Fitting a helical minibinder to a DUF3077 protein

The target, a DUF3077 domain-containing protein from Pseudomonadaceae, poses a mixed chemical problem. Its site combines strands bearing aromatic and charged side chains with loops containing proline and glycine. A binder must cover the greasy patches without burying polar groups that have no partner.

Target sequence, possibly a single domain: MQAKTLKSLIADHGVSFDAATIMNALVKTGHAEVFQYPSTTGSGVMKSFKRLTDQAEHLGVNKASMGHPFKTEPKFYAETFADLLNVVVCQLHEETAALAAAREGLEAV

Starting minibinder, 85 residues: SDDEDDDVGGLSPKAWRKLMKRNMKVMVKDFAQFVDDMKEEGSADAEDKIEERMDAAAKFLRNNFGADAAKEFRRQAEAILKARQ

In silico complex, binder last:
């Protein structure tokens, strides 16, 4: 099963979501996480990268990043890309539903 | 006050231990995936690449979290390698 970058899959399928929107939804749903680590140069400076959690193991894999001792980049399977997009759509739907509910709470007149 | 945050790097000792444990857990897991990827590729230098990545990760841990952290990472990484023989 071949894993590809999000940009490649987005382009291959003509998807309307950009990579940032997809990754943010993955983080919000627990399919990805922000991994923080101390900078090698430094005195309290924190660096980070996003990685896939176990919840996303059917969606993709964390591949080694070139030139870094342990950093990874997420790669995604074409075979389950539709499931990945469904995660995004469901998260965005929940966000819009929350906004609609908040607006209804303000309608008192 | 029962909290102390007088530490190097802006984190308390408790927060540094939590950060180290989270870093260790993730680095071990991603190392296991890297080993599997190198075996799937089957390149002649796969073992050298695995050792290089293990050594670099252990050095990172030693520099930021101390020798005991680096030793624990090597122990878990070697267990991964043995299990995949």
């Amino acid at each position: 099963m071949q894993a590809k970058t999000l940009k490649s899959l987005i382009a291959d399928h003509g998807v309307s979501f950009d990579a940032a929107t997809i990754m943010n939804a993955l983080v919000k749903t627990g399919h990805a996480e922000v991994f923080q680590y101390p900078s090698t140069t430094g005195s309290g400076v924190m660096k980070s990268f996003k990685r896939l959690t176990d919840q996303a193991e059917h969606l993709g894999v964390n591949k080694a990043s070139m030139g870094h001792p342990f950093k990874t980049e997420p790669k995604f399977y074409a075979e389950t890309f539709a499931d990945l997009l469904n995660v995004v759509v469901c998260q965005l739907h929940e966000e819009t539903a929350a906004l609609a509910a908040a607006r209804e709470g303000l309608e008192a007149v | 006050s029962d909290d102390e945050d007088d530490d190097v790097g802006g984190l308390s000792p408790k927060a540094w231990r939590k950060l180290m444990k989270r870093n260790m857990k993730v680095m071990v897991k991603d190392f296991a995936q890297f080993v599997d990827d190198m075996k799937e590729e089957g390149s002649a230098d796969a073992e050298d690449k695995i050792e290089e990545r293990m050594d670099a990760a252990a050095k990172f841990l030693r520099n930021n979290f101390g020798a005991d952290a680096a030793k624990e990472f090597r122990r878990q990484a070697e267990a991964i390698l043995k299990a995949r023989q």

All structures were modelled, and all effects on binding were predicted by scoring those models, not measured. Each variant was built on the incumbent, the best design so far, and compared with it.

1. Glutamate was put in place of Arg53, a second-helix residue that lay against the target's Ala64, Pro69 and Phe70 and hydrogen-bonded to that loop's backbone. The variant was far inferior by the score and had no reliable pose. Glutamate cannot donate hydrogen bonds, and its charge probably suited the backbone carbonyls poorly.

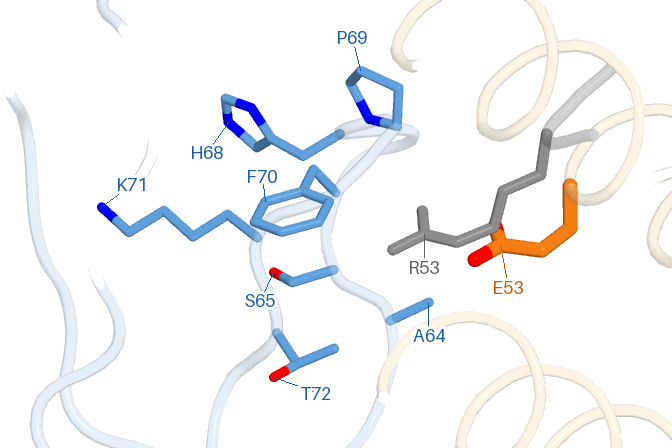
Glutamate in place of Arg53 near target His68, Pro69 and Phe70, with the old side chain gray, the new one orange and target residues blue. The close-ups each come from a single predicted structure, whose polar contacts are dashed; the description keeps to bonds found in a majority of the models.

2. Methionine went in place of first-helix Lys29, which formed a salt bridge with the target's Asp54. The swap was predicted to be deleterious. Methionine only grazed target Arg51 and Asp54, and a new contact between binder Phe60 and target Thr40 apparently did not repay the lost charge pair.

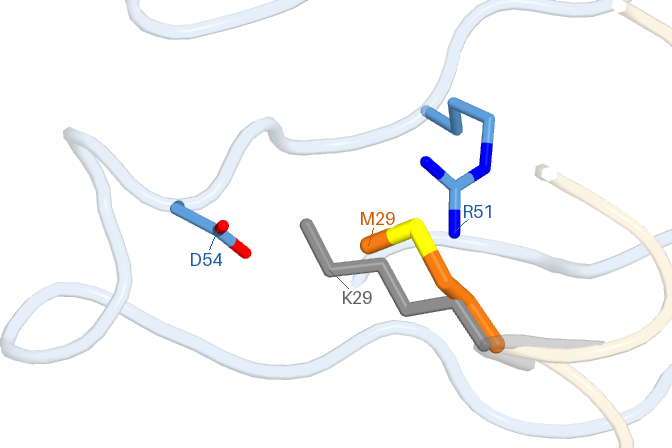
Methionine in place of Lys29, with target Arg51 and Asp54.

3. This variant had tyrosine in place of Leu19, arginine in place of Lys29 and leucine in place of Phe65. The originals met the target's Met46, Asp54 and Pro38, respectively. By the score it was inferior. Without a dependable pose, no single swap could be blamed.

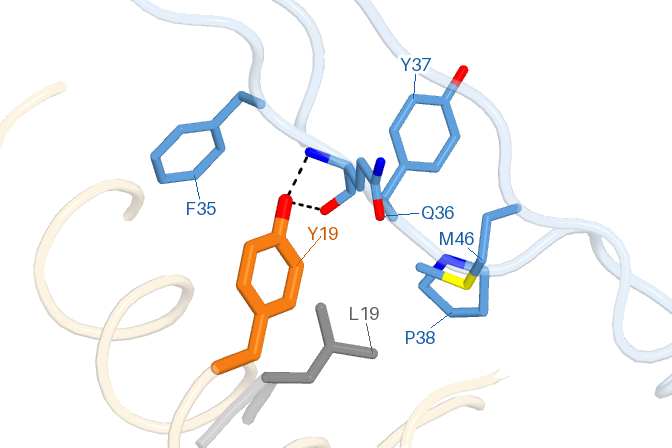
Tyrosine in place of Leu19, with target Pro38 and Met46.

4. Tyrosine in place of Arg22 came with glycine in place of Ala56 and isoleucine in place of Phe60. Arg22 had paired with target Glu33, Ala56 touched target Pro69, and Phe60 lay against target Tyr37, Pro38 and Phe70. The set was predicted to be strongly deleterious, and its placement was uncertain. Losing a salt bridge and loosening the second helix with glycine may both have contributed.

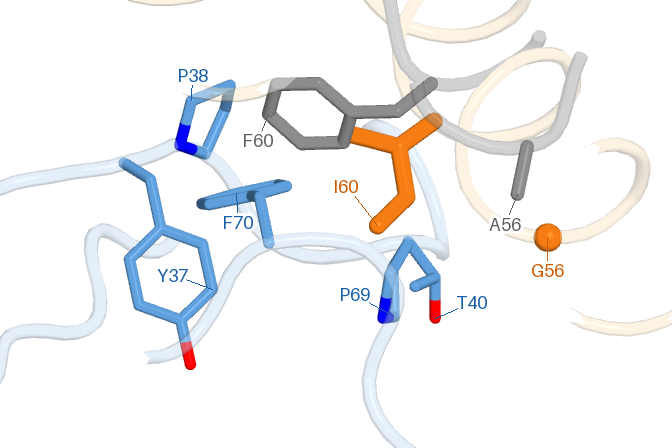
Isoleucine in place of Phe60 and glycine in place of Ala56, with target Tyr37, Pro38, Pro69 and Phe70.

5. Aspartate was placed at both Asn23 and Asn64, with leucine in place of Arg53. Asn23 had touched target Phe35 and bonded to the Gln36 backbone, Asn64 met target Pro38, and Arg53 held the target loop around Pro69. The result was far inferior by the score, with no trustworthy pose. All three swaps removed hydrogen-bond donors, and two put charge beside nonpolar groups, either of which might explain it.

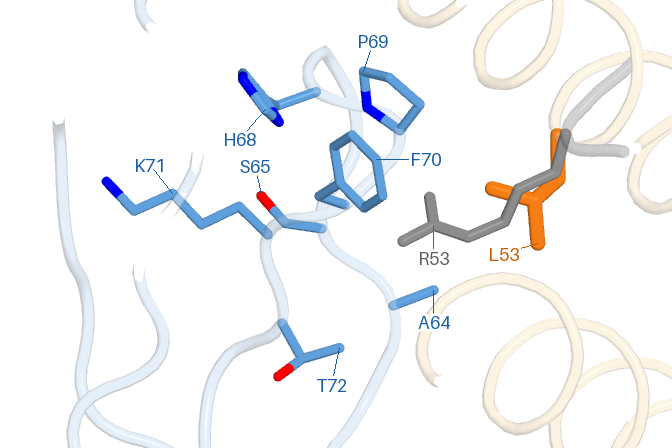
Leucine in place of Arg53, with target His68, Pro69 and Phe70.

6. Threonine stood in place of first-helix Asp30, which paired with target Arg51 and touched target Thr72. The prediction was neutral, so the incumbent stayed. Threonine contacted target Ala64, Phe70 and Thr72 and bonded to the Phe70 backbone. These gains seemingly offset the lost salt bridge and shifts elsewhere, including binder Lys29 approaching the like-charged target Arg51.

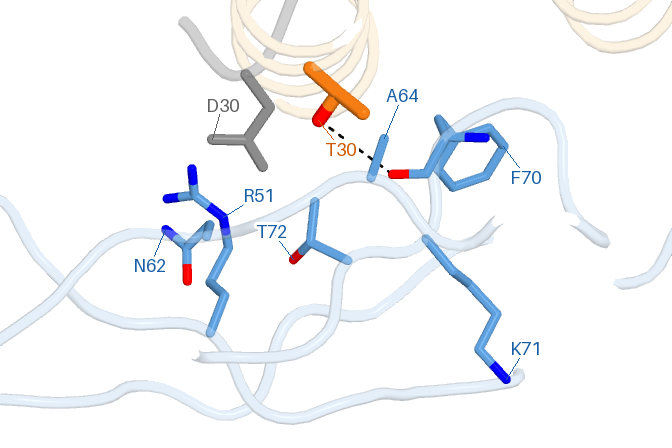
Threonine in place of Asp30, with target Arg51, Ala64, Phe70 and Thr72.

7. Arginine in place of Trp16 was combined with threonine in place of Phe60 and valine in place of Ala69. Both aromatics had rested on target Pro38, while Ala69, in the third helix, made no lasting contact. The combination was predicted to be deleterious and could not be placed reliably. Trading tryptophan's ring for a charge was one possible cost.

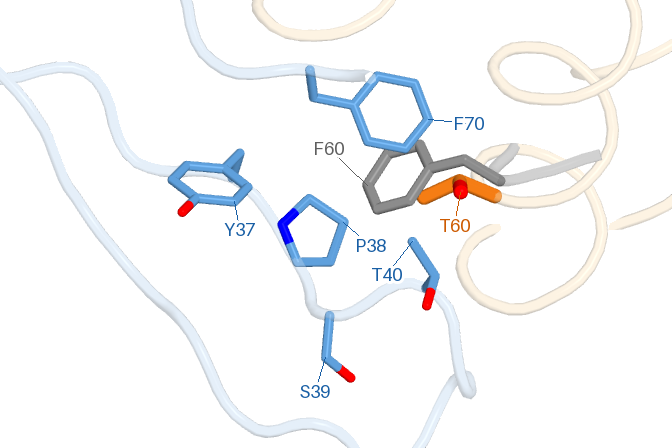
Threonine in place of Phe60, with target Tyr37, Pro38 and Phe70.

8. Threonine was put in place of first-helix Val26, which lay against target Phe35 and Arg51. The score rated this variant inferior. Threonine kept both contacts and has nearly valine's shape, so the likely penalty was a hydroxyl where a methyl had suited the aromatic ring.

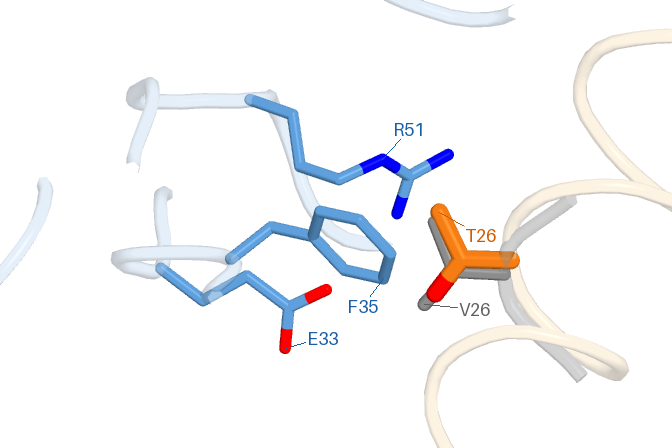
Threonine in place of Val26, with target Phe35 and Arg51.

9. Here tyrosine went in place of Asp30, glutamate in place of Gln33 and leucine in place of Phe65, residues that had met target Arg51, Val61 and Pro38, respectively. A strongly deleterious effect was predicted, with no credible pose. Tyrosine may have crowded a spot that tolerated the small threonine, though it was not tested alone.

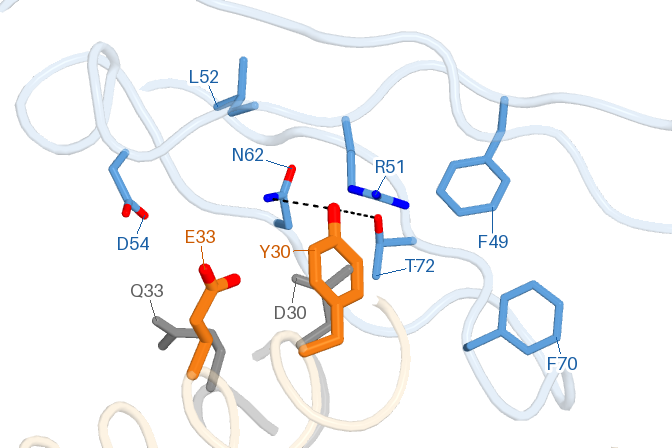
Tyrosine in place of Asp30 and glutamate in place of Gln33, with target Arg51, Asp54 and Thr72.

10. The first helix received tyrosine in place of Leu19, glutamate in place of Met27 and methionine in place of Gln33. The originals touched target Met46, Phe70 and Val61, respectively. This variant was far inferior by the score and had no settled pose. A carboxylate against the target's Phe70 was one plausible liability.

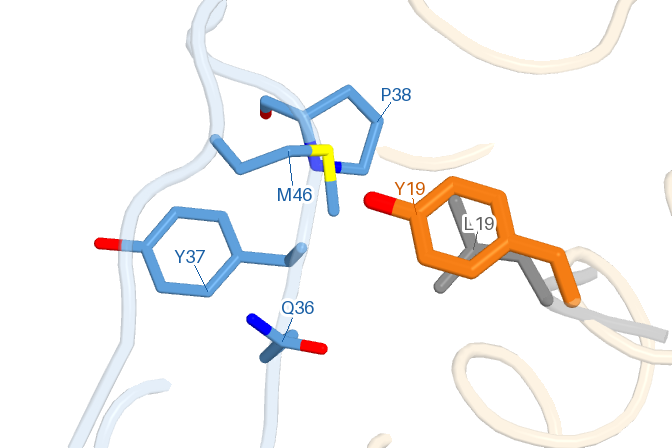
Tyrosine in place of Leu19, overlaid on the earlier design's pose, with target Pro38 and Met46.

11. Tyrosine went in place of first-helix Asp37, which lay against target Lys63 and formed a salt bridge with it. The swap was predicted to be strongly deleterious. No reliable pose emerged, and the lost charge pair was the likeliest cause.

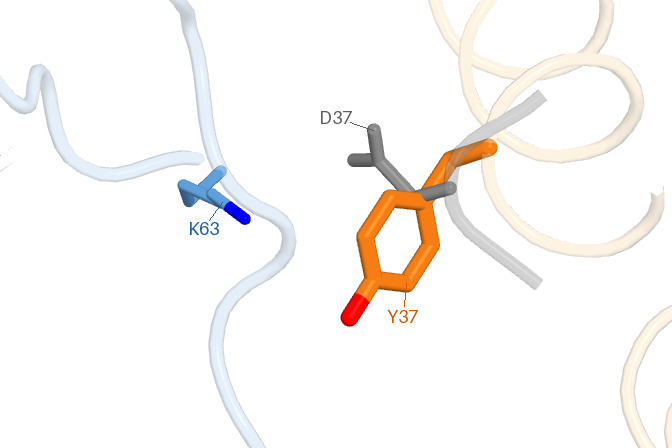
Tyrosine in place of Asp37, with target Lys63.

12. Alanine was put in place of Phe60, the second-helix ring against target Tyr37, Pro38 and Phe70. Far superior by the score, this variant became the incumbent. Alanine touched target Pro69 and Phe70, while binder Leu11, Leu19 and Arg22 gained contacts with target Met46, Gln36 and Phe35, respectively. Binder Phe34 and Arg53 lost touch with target Ala64. Removing bulk probably let the helices settle better. Isoleucine and threonine, the earlier swaps here, were larger than alanine and never tested alone.

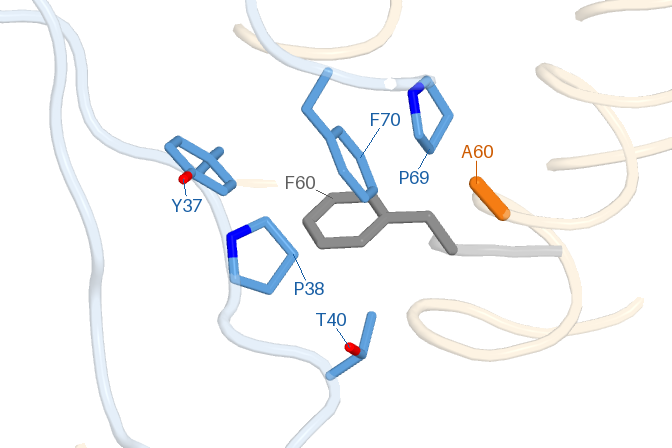
Alanine in place of Phe60, with target Tyr37, Pro38, Pro69 and Phe70.

13. With Ala60 carried forward, aspartate went in place of Val26, leucine in place of Met27 and serine in place of Asp30. The originals had covered target Phe35, Phe70 and Arg51. The trio was predicted to be strongly deleterious, and its pose was unresolved. Aspartate at 26 was a suspect, since even threonine's milder polarity had been unfavorable there.

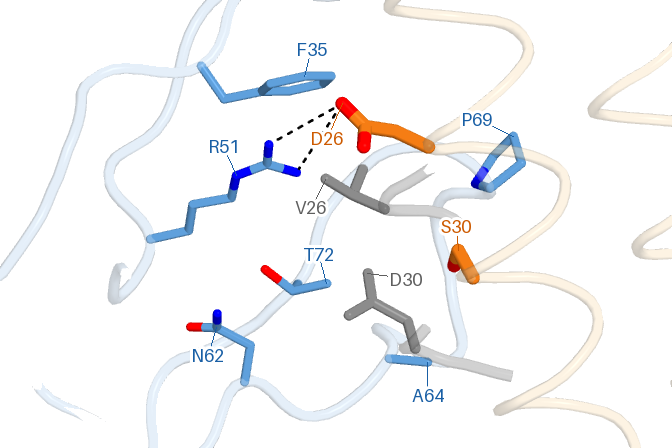
Aspartate in place of Val26 and serine in place of Asp30, with target Phe35, Arg51 and Thr72.

14. Isoleucine stood in place of Asp37, the partner of target Lys63. By the score the variant was far inferior, and it lacked a dependable pose. Two differently shaped, uncharged side chains had now fared badly here, suggesting that the negative charge mattered.

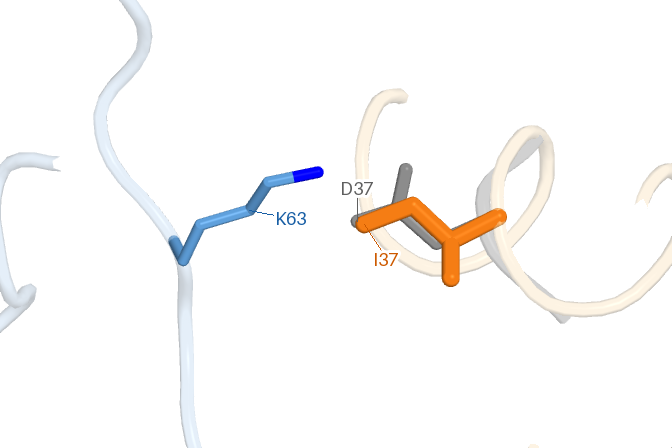
Isoleucine in place of Asp37, overlaid on the earlier design's pose, with target Lys63.

15. Tyrosine in place of Leu19 joined methionine in place of Asp30 and isoleucine in place of Gln33. Leu19 had touched target Gln36, Pro38 and Met46, while the others met target Arg51 and Val61, respectively. The predicted effect was strongly deleterious, with no convincing placement. Every variant carrying Tyr19 had lost ground, but always alongside other swaps.

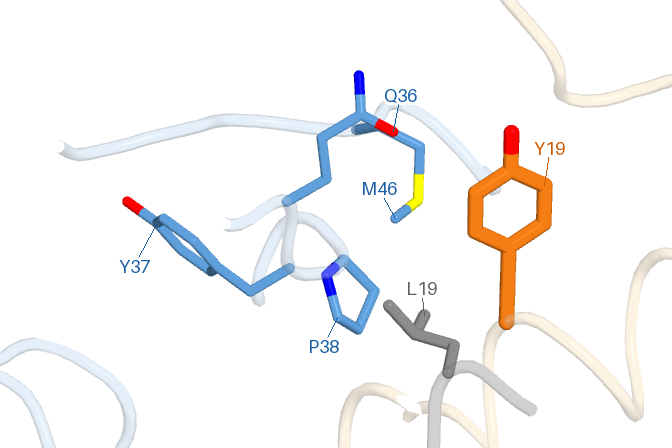
Tyrosine in place of Leu19, with target Gln36, Pro38 and Met46.

16. Methionine went in place of Leu11, a binder loop residue resting on target Met46. The variant proved inferior by the score. The same contact persisted, so the contacts did not explain the loss.

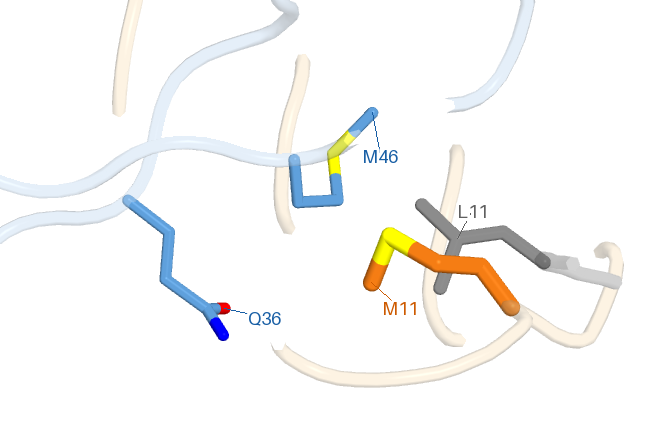
Methionine in place of Leu11, with target Gln36 and Met46.

17. Leucine in place of Asn23 came with lysine in place of Glu52 and glutamine in place of Arg53. Asn23 had touched target Phe35, Tyr37 and Phe70 and bonded to the Gln36 backbone. On the second helix, Glu52 met target Met66, and Arg53 bonded to the backbone of target Ser65, His68 and Pro69. The set was predicted to be beneficial and became the incumbent. Leucine lay against target Phe35, Pro38 and Phe70, lysine kept the Met66 contact, and glutamine retained the Ser65 bond. Leucine plausibly suited its nonpolar surroundings, while glutamine, unlike glutamate or leucine at 53, could still donate a hydrogen bond. No swap could be credited individually.

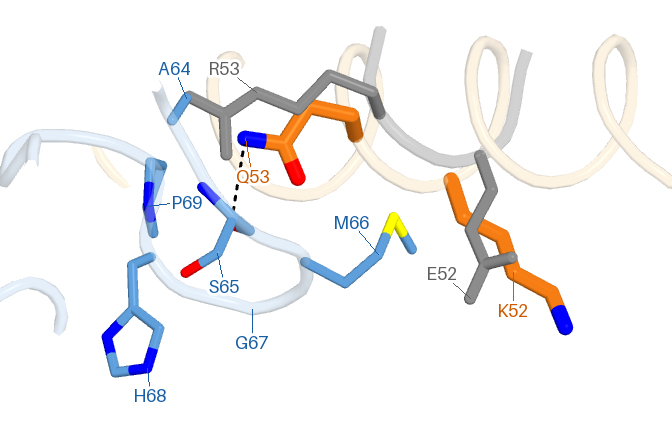
Glutamine in place of Arg53 and lysine in place of Glu52, with target Ser65, Met66, His68 and Pro69.

The best design carried Leu23, Lys52, Gln53 and Ala60. It was far superior to the start by the score, and its interface was modelled with confidence.

Final sequence: SDDEDDDVGGLSPKAWRKLMKRLMKVMVKDFAQFVDDMKEEGSADAEDKIEKQMDAAAKALRNNFGADAAKEFRRQAEAILKARQ

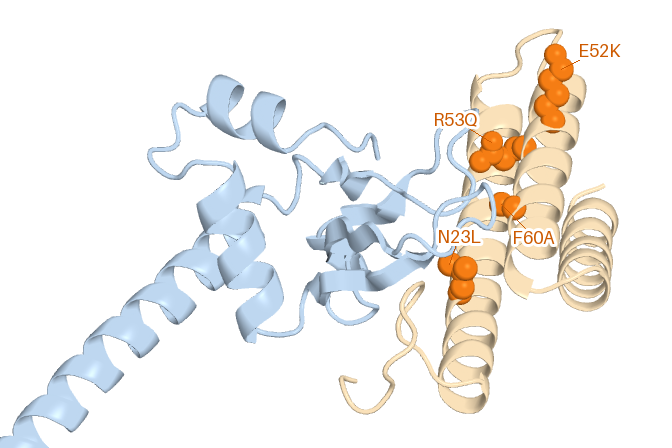
The final complex, with the target pale blue, the binder pale orange and the side chains that differ from the start as orange spheres.

The predictions favor a nonpolar center over the target's Phe35, Pro38, Met46 and Phe70, supplied by binder Trp16, Leu19, Leu23, Val26, Met27 and Phe65. Position 60 did best with a small side chain, and alanine there gave the only gain traceable to one swap. Around this center, they favor an acid at binder position 37 for target Lys63, lysine at 29 for target Asp54, and probably a hydrogen-bond donor at 53 for the loop backbone near target Ser65. Position 30 accepted either aspartate or threonine. The changes to avoid are added polarity at 26, bulk at 60, negative charge at 53, and loss of the salt bridges at 29 and 37.